The target is a four helix bundle protein from Bacteroidota, or possibly one domain of it: MEFLREKTVNFSLRIIKLTHFLNKKNEYILSKQILRSATSIGANLAESKYAESKADLIHKYHISLKEANETDYWLELIYKAEYISEKQYKSLIKDHHEIRKILVTSLIKMKKLRNQKSYS

The starting binder is a nanobody (VHH): QVQLVESGGGLVQAGGSLRLSCAASGFTSGDTAMAWFRRAPGKEREFVAYIIEISGETEYTDSVKGRFTISRDHAKNTVSLQMNSLRPEDTAVYYCAKIRVNGEGEYMYWGQGTRVTVSA

Predicted starting complex, target first:
């Protein structure tokens, strides 16, 4: 998942930039929340390299998806609270949704439905 | 609670066509795929096709490629399986399934099945 790793790093860098922008506007609470959740997406995927089993790997992806869903909420709040423009929001949410799409698709494909003859 | 109800099964001659439908209810959000599985007499349930909601990506088991088409109607919250060029070996009970993923895990829900019989 080198492609996914690159996307999460790039998104994290954009969020770090956003937090500096918010801090200059004296917004520190939403800034802290989104920084934690957004950078955790990639951090949990980096940990998946050391997964001891397929179940552990899948678990790390679920955690990353949880953080991605939380990030979606914080980004929406930051936009609706008028800290960023619609253009800025649409650009950030586009990158974020690409990551979510990859996470969701990966988790579904990891069930390997095509190769199974029965379910447990 | 998620409920899945299949319809459209029946008796058809080899070379004929059938369209299966699955109505889903009780689901409000999340990242999902819809799938069809089948169980032939004396055999284990096997994968037929899926469609991933967020990406539109589909996959088919090899024996049905080019003959079956899975599709989703968002407005009606249904999934369909168009089955063309039917063969006696397609005889089975066909099950609709929904796969949901979130930050906590993955969940699979099953319908009760609809019988398809393909006569020579």
């Amino acid at each position: 998942m080198e492609f996914l790793r690159e996307k999460t790093v790039n998104f994290s860098l954009r969020i770090i930039k956003l937090t500096h922008f918010l801090n200059k506007k004296n917004e520190y609470i939403l800034s802290k929340q989104i920084l934690r959740s957004a950078t955790s997406i990639g951090a949990n995927l980096a940990e998946s390299k050391y997964a001891e089993s397929k179940a552990d790997l899948i678990h790390k992806y679920h955690i990353s998806l949880k953080e991605a869903n939380e990030t979606d909420y914080w980004l929406e709040l930051i936009y609706k609270a008028e800290y960023i423009s619609e253009k800025q929001y649409k650009s950030l949410i586009k990158d974020h949704h690409e990551i979510r799409k990859i996470l969701v698709t990966s988790l579904i494909k990891m069930k390997k439905l095509r190769n199974q003859k029965s379910y447990s | 609670q998620v409920q899945l109800v299949e319809s459209g099964g029946g008796l058809v001659q080899a070379g004929g066509s059938l369209r299966l439908s699955c109505a889903a209810s009780g689901f409000t959000s999340g990242d999902t795929a819809m799938a069809w599985f089948r169980r032939a007499p004396g055999k284990e349930r096997e994968f037929v096709a899926y469609i991933i909601e967020i990406s539109g990506e589909t996959e088919y088991t090899d024996s049905v490629k080019g003959r079956f088409t899975i599709s989703r109607d968002h407005a009606k919250n249904t999934v369909s399986l168009q089955m063309n060029s039917l063969r006696p070996e397609d005889t089975a009970v066909y099950y609709c399934a929904k796969i949901r993923v979130n930050g906590e895990g993955e969940y699979m829900y099953w319908g009760q099945g609809t019988r398809v019989t393909v006569s020579a």

The site is largely helical and rich in positive charge. Target V104 and I108 offer a hydrophobic patch, flanked by R100, K101, K109 and K111, with H62 nearby. Residues are numbered sequentially along each chain, not by an antibody scheme.

All structures and effects on binding here are computed, not measured. Each variant is built on and compared with the template, the best design so far.

## Variant 1

D31→W in CDR1 is paired with E106→I in CDR3. Binder D31 forms a salt bridge with target R100 and rests against V104, while binder E106 lies along target K111 and pairs with its charge.

The combination is predicted to be strongly deleterious, and no reliable complex emerges. Losing acids that face a basic surface is a plausible cause, though the two effects cannot be separated here.

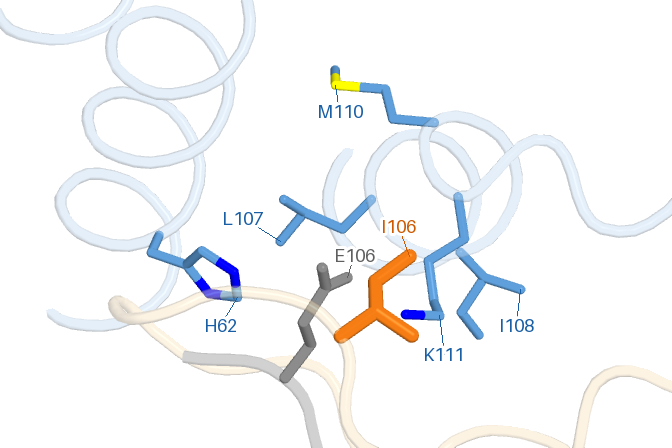
E106→I overlaid on the template's pose near target H62 and K111, with the old side chain gray, the new one orange and target residues blue. Here and below, any dashes link polar atoms that lie close in one sampled model; the text goes by what most predictions agree on, which may be fewer bonds.

## Variant 2

N102→T changes a CDR3 residue that makes a backbone hydrogen bond to target H62.

The predicted effect is neutral, so the template stays. T102 keeps the bond, although binder E106 loses its salt bridge to target K111. A backbone contact can probably be served by either small polar residue.

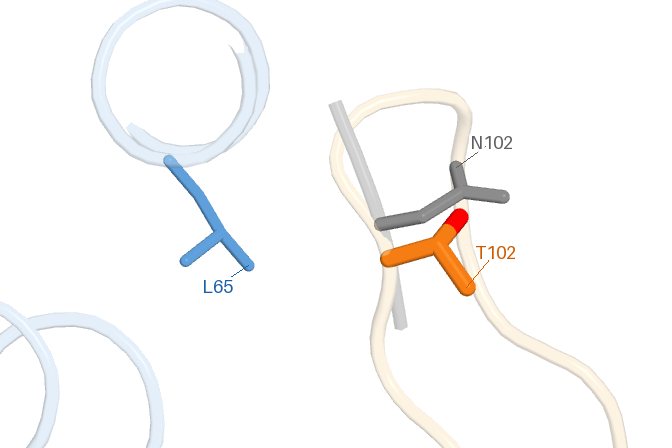
N102→T beside target L65.

## Variant 3

G30→E puts an acid in CDR1, where glycine has no lasting contact with the target.

Computed binding goes up, and this variant becomes the template. E30 forms a salt bridge with target R100, and binder I54 gains contact with target H97. Arginine can engage more than one carboxylate, so E30 likely reinforces the pairing already made by binder D31.

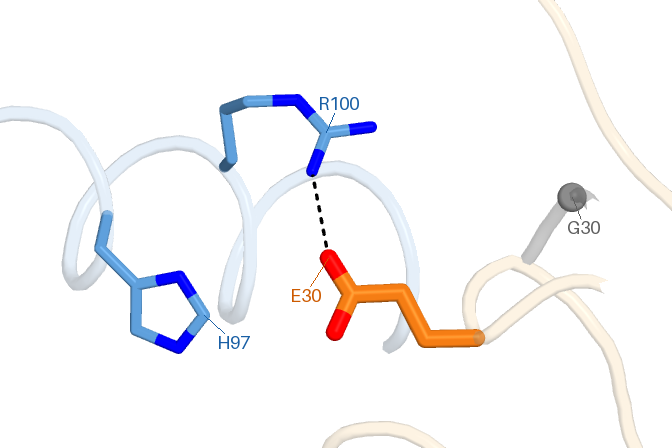
G30→E near target H97 and R100, with the old binder overlaid on the new pose.

## Variant 4

E30→D shortens the acid paired with target R100. Alongside it, M108→I replaces a CDR3 methionine that only grazes target K111, L113 and Y119.

By the model, this variant is much less likely to bind, and its placement is uncertain. Shorter reach at binder position 30 or a stiffer, branched side chain at 108 could each contribute.

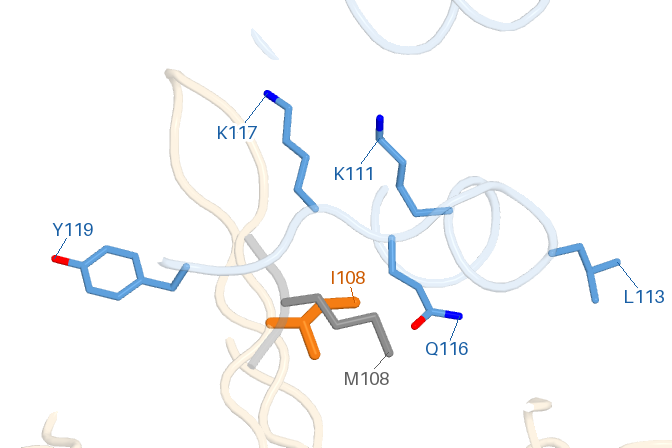
M108→I near target K111, L113 and Y119.

## Variant 5

D31→R reverses the charge facing target R100 and V104. Y50→F removes the hydroxyl from a CDR2 ring that leans on target L113.

Together they are expected to hurt badly, and the model finds no convincing pose. Repulsion between binder R31 and target R100 is a reasonable suspect, but the lost hydroxyl may also matter.

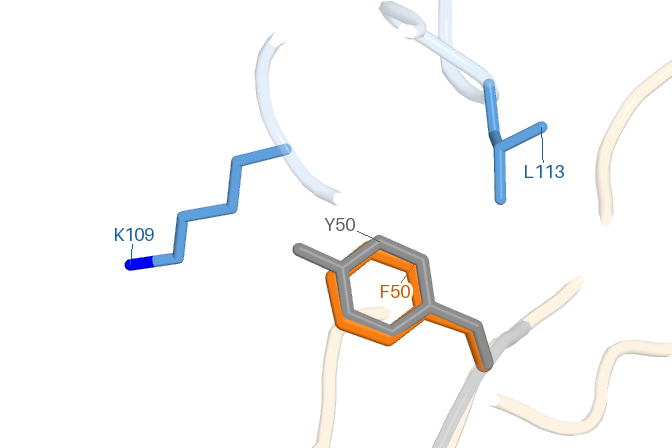
Y50→F overlaid on the template's pose near target K109 and L113.

## Variant 6

N102→L places a hydrophobic side chain at the position that makes a backbone hydrogen bond to target H62.

Computed binding goes down. L102 nestles against target H62, L65 and K66, and its CDR3 neighbours gain backbone hydrogen bonds to target H62 and K111. However, binder V101 loses its packing with target V104, binder E104 its salt bridge with target K66, and binder E106 its packing with target K111. Leucine seems to shift the loop, which costs more than the new contacts return.

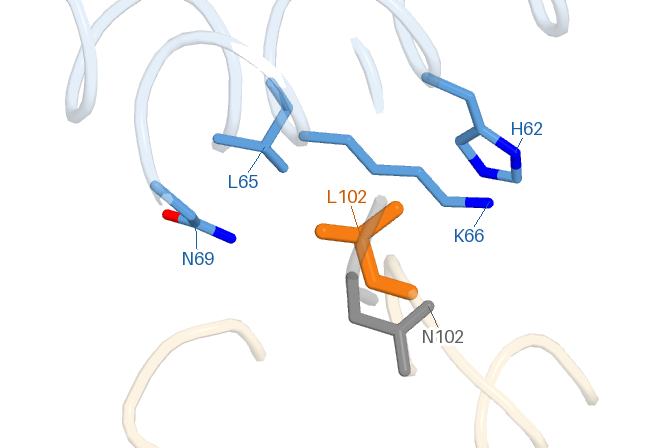
N102→L among target H62, L65, K66 and N69.

## Variant 7

S55→M and G103→Q enlarge two small binder residues. S55 in CDR2 brushes target K101 and T105, and G103 in CDR3 skims target H62, L65 and K66.

The pair is predicted to be highly deleterious, leaving no dependable binding geometry. There may be little room at these positions, or CDR3 may need glycine's flexibility.

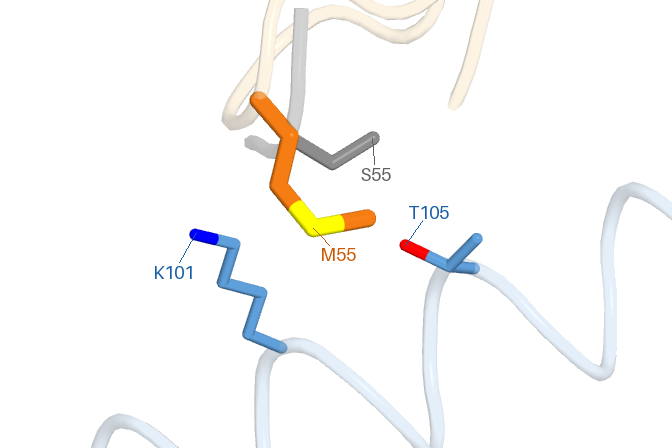
S55→M overlaid on the template's pose near target K101 and T105.

## Variant 8

E104→R reverses the charge of a CDR3 residue that forms a salt bridge with target K66.

Computed binding is essentially unchanged, and the template keeps E104. R104 makes only glancing contact with target H62, while binder E59 gains packing against target R114. The lost bridge apparently contributes little, as is common for exposed charge pairs.

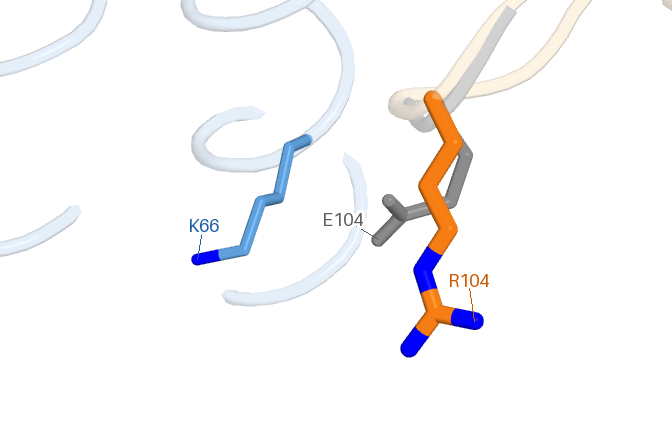
E104→R beside target K66.

## Variant 9

D31→W now comes alone, replacing the aspartate that pairs with target R100 and touches V104.

The change is expected to hurt severely. W31 finds no stable partner, and binder I54 loses contact with target H97 and V104, although binder E106 gains contact with target H62. The position appears to need a small acid, and this change could by itself account for variant 1.

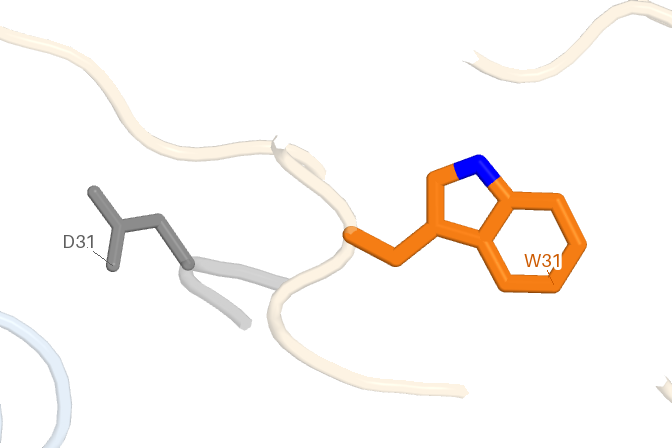
D31→W with the old binder overlaid on the new pose and no target residue close enough to draw.

## Variant 10

S55→N alters the serine lying lightly against target K101 and T105. I99→D puts a charge in place of a CDR3 isoleucine packed against target K111 and L113.

Computed binding falls sharply, with no trustworthy pose. Loss of hydrophobic packing at binder position 99 is a likely cause, though the asparagine's share is unknown.

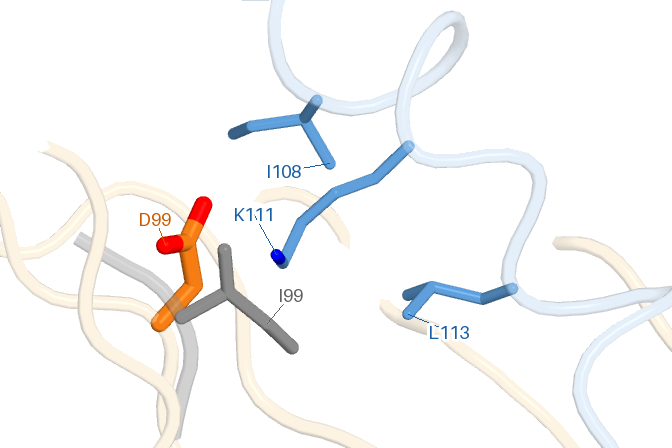
I99→D overlaid on the template's pose near target I108, K111 and L113.

## Variant 11

A33→W enlarges a CDR1 alanine that sits against target I108. G103→L adds a side chain at the fringe of target H62, L65 and K66.

The model rates this variant far less likely to bind and cannot place it reliably. Tryptophan may overfill a space suited to a methyl group, and leucine may distort CDR3.

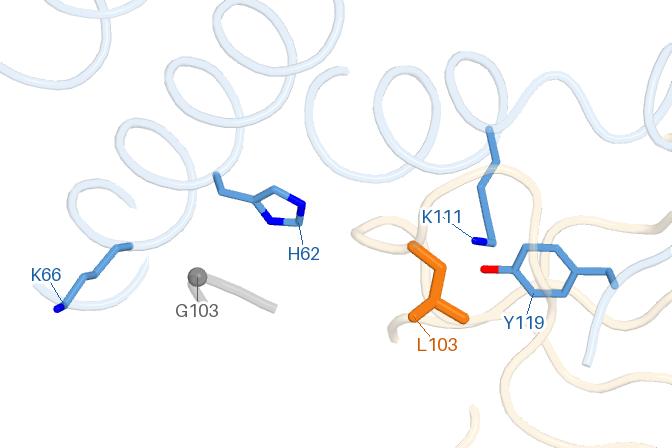
G103→L overlaid on the template's pose near target H62, K66 and K111.

## Variant 12

E57→R replaces the CDR2 acid paired with target K109, and G103→K replaces the glycine bordering target H62, L65 and K66.

The predicted effect is strongly deleterious, and no clear docking arrangement remains. Both changes bring positive charge toward target lysines, which suggests repulsion. Losing glycine is also a possible cause, shared with variants 7 and 11.

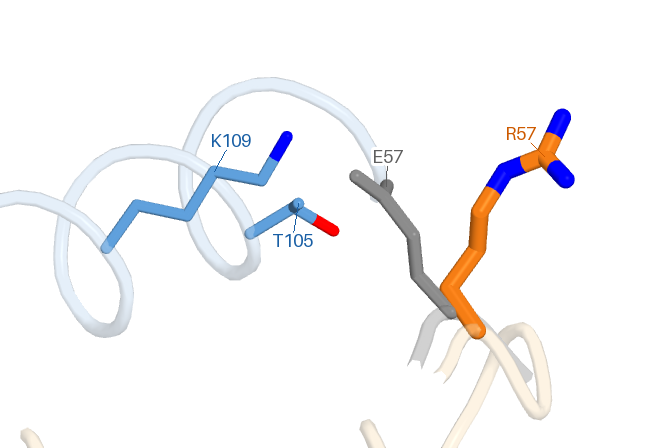
E57→R overlaid on the template's pose near target T105 and K109.

## Variant 13

N102→T is combined with E106→S. In the template, N102 makes a backbone hydrogen bond to target H62, and E106 both packs and forms a salt bridge with target K111.

The pair is predicted to be beneficial and joins E30 in the template. T102 preserves the backbone bond. S106 gives up the salt bridge but stays against target K111 and adds a hydrogen bond to target H62, which may seat CDR3 better. Threonine alone is neutral on the earlier template, so the gain could come from serine or from the two together.

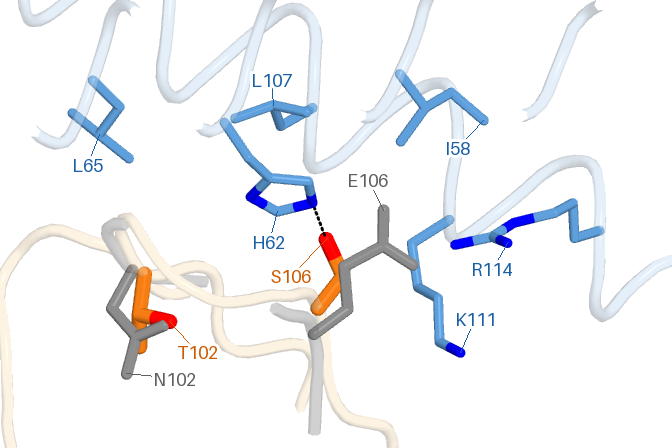
E106→S and N102→T near target H62, L65, L107 and K111.

## Variant 14

I99→L moves the branch point of a side chain that now lies against target I108, K111 and K112.

The change is predicted to be neutral and is not carried forward. L99 contacts target I108, K111 and L113, and binder I52 picks up target K109. Hydrophobic bulk seems to matter more here than exact shape.

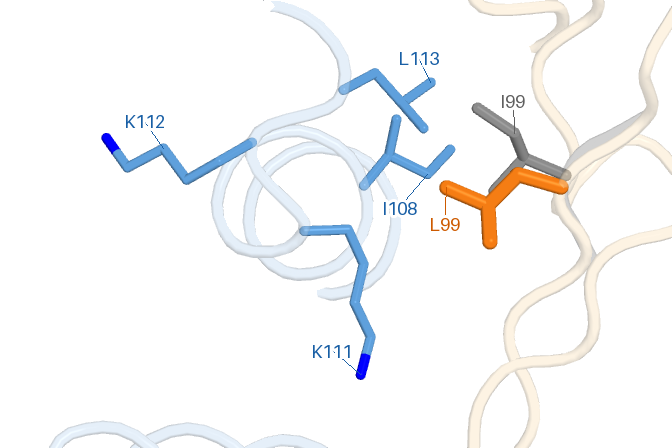
I99→L among target I108, K111, K112 and L113.

## Variant 15

I54→V trims a CDR2 residue resting on target K101 and V104. Y107→Q removes a CDR3 ring that just reaches target K111.

This variant is less likely to bind, by the model. V54 keeps the same partners, Q107 has no persistent contact, and binder S106 gains a hydrogen bond to target K111. These contacts do not readily explain the decline.

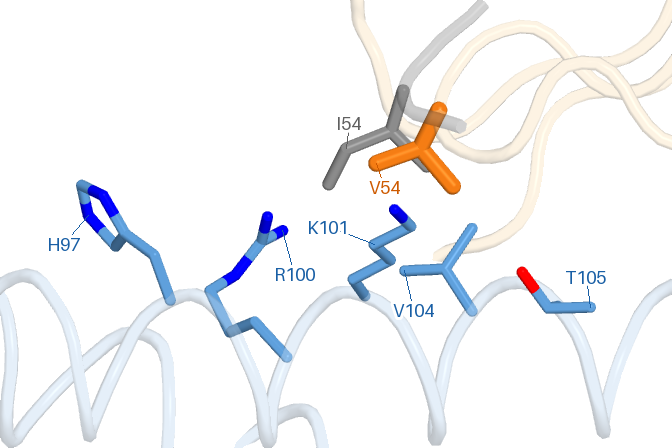
I54→V near target K101, V104 and T105.

## Variant 16

E30→D, this time alone, takes a methylene out of the acid paired with target R100.

Computed binding drops. D30 retains the charge but makes no steady contact, much like the original glycine. The salt bridge probably depends on glutamate's extra reach.

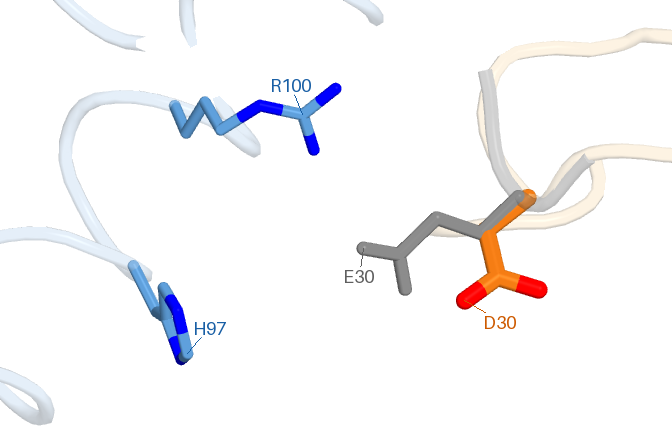
E30→D near target H97 and R100.

## Variant 17

Y50→V swaps in a small branched residue for the CDR2 ring, which in this template lies against target K109 and K112.

It is expected to hurt greatly, and the model settles on no credible complex. An aromatic ring gives the hydrocarbon stems of lysines a broad surface that valine probably cannot supply.

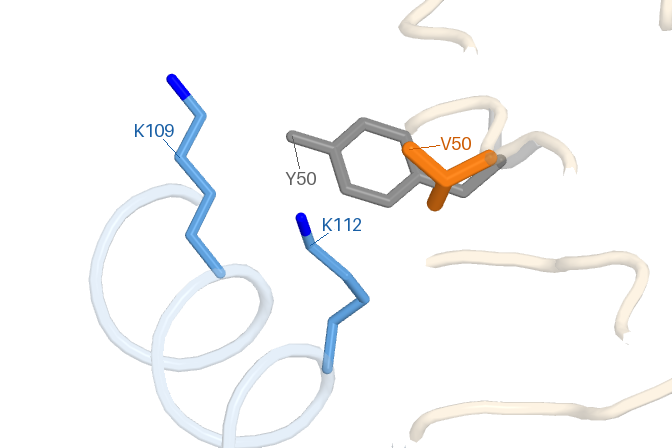
Y50→V overlaid on the template's pose near target K109 and K112.

## Variant 18

I99→D, on its own, replaces the isoleucine in contact with target I108, K111 and K112.

The change is predicted to be strongly deleterious. D99 forms a salt bridge with target K111 and touches L113, while binder S55 and S106 gain contacts with target T105 and Y119, respectively. Yet position 99 no longer covers target I108, binder T102 loses its bond to target H62, and binder S106 stops packing against target K111. A new charge pair apparently cannot repay the lost hydrophobic contact and the disturbed loop.

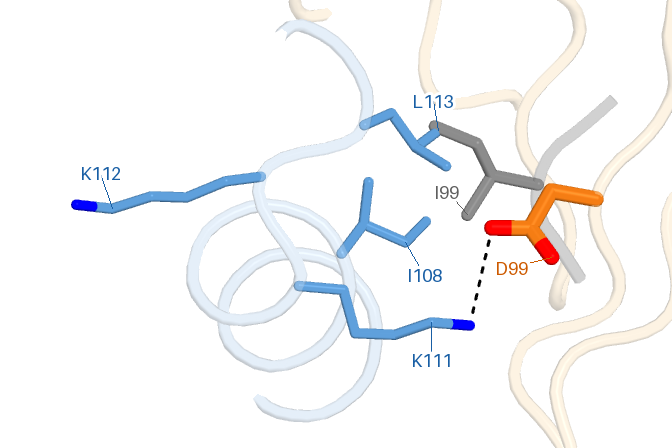
I99→D among target I108, K111, K112 and L113.

## What the predictions favor

The best design is variant 13, which carries G30→E, N102→T and E106→S and is predicted to be far more likely to bind than the start: QVQLVESGGGLVQAGGSLRLSCAASGFTSEDTAMAWFRRAPGKEREFVAYIIEISGETEYTDSVKGRFTISRDHAKNTVSLQMNSLRPEDTAVYYCAKIRVTGEGSYMYWGQGTRVTVSA

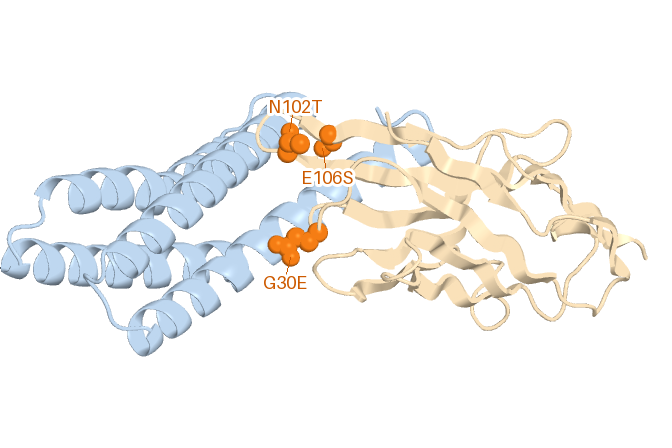
The whole final complex, with the target pale blue, the binder pale orange and the side chains that differ from the start as orange spheres.

The predictions favor a close-fitting hydrophobic centre, with binder A33, I52, I54, I99 and V101 covering the helix around target V104 and I108. Position 99 accepts isoleucine or leucine. Binder Y50 supplies a broad ring for target K109 and K112, and framework residues F37, F47 and W110 extend the interface toward target N115 and Q116.

Around that centre, they favor acids facing the target's basic residues. Target R100 is best met by a long glutamate at binder position 30 and an aspartate at 31. Binder E57 and E59 pair with target K109 and K112, while the bridge from binder E104 to target K66 appears dispensable. Near target H62, the preferred combination is small and polar, with threonine at binder position 102 and serine at 106.

The predictions argue against tryptophan at binder position 31, a shortened acid at 30, valine at 50, aspartate at 99 and leucine at 102. Added bulk at 33, 55 or 103 and positive charge at 31 or 57 also look risky, though that evidence comes only from paired changes.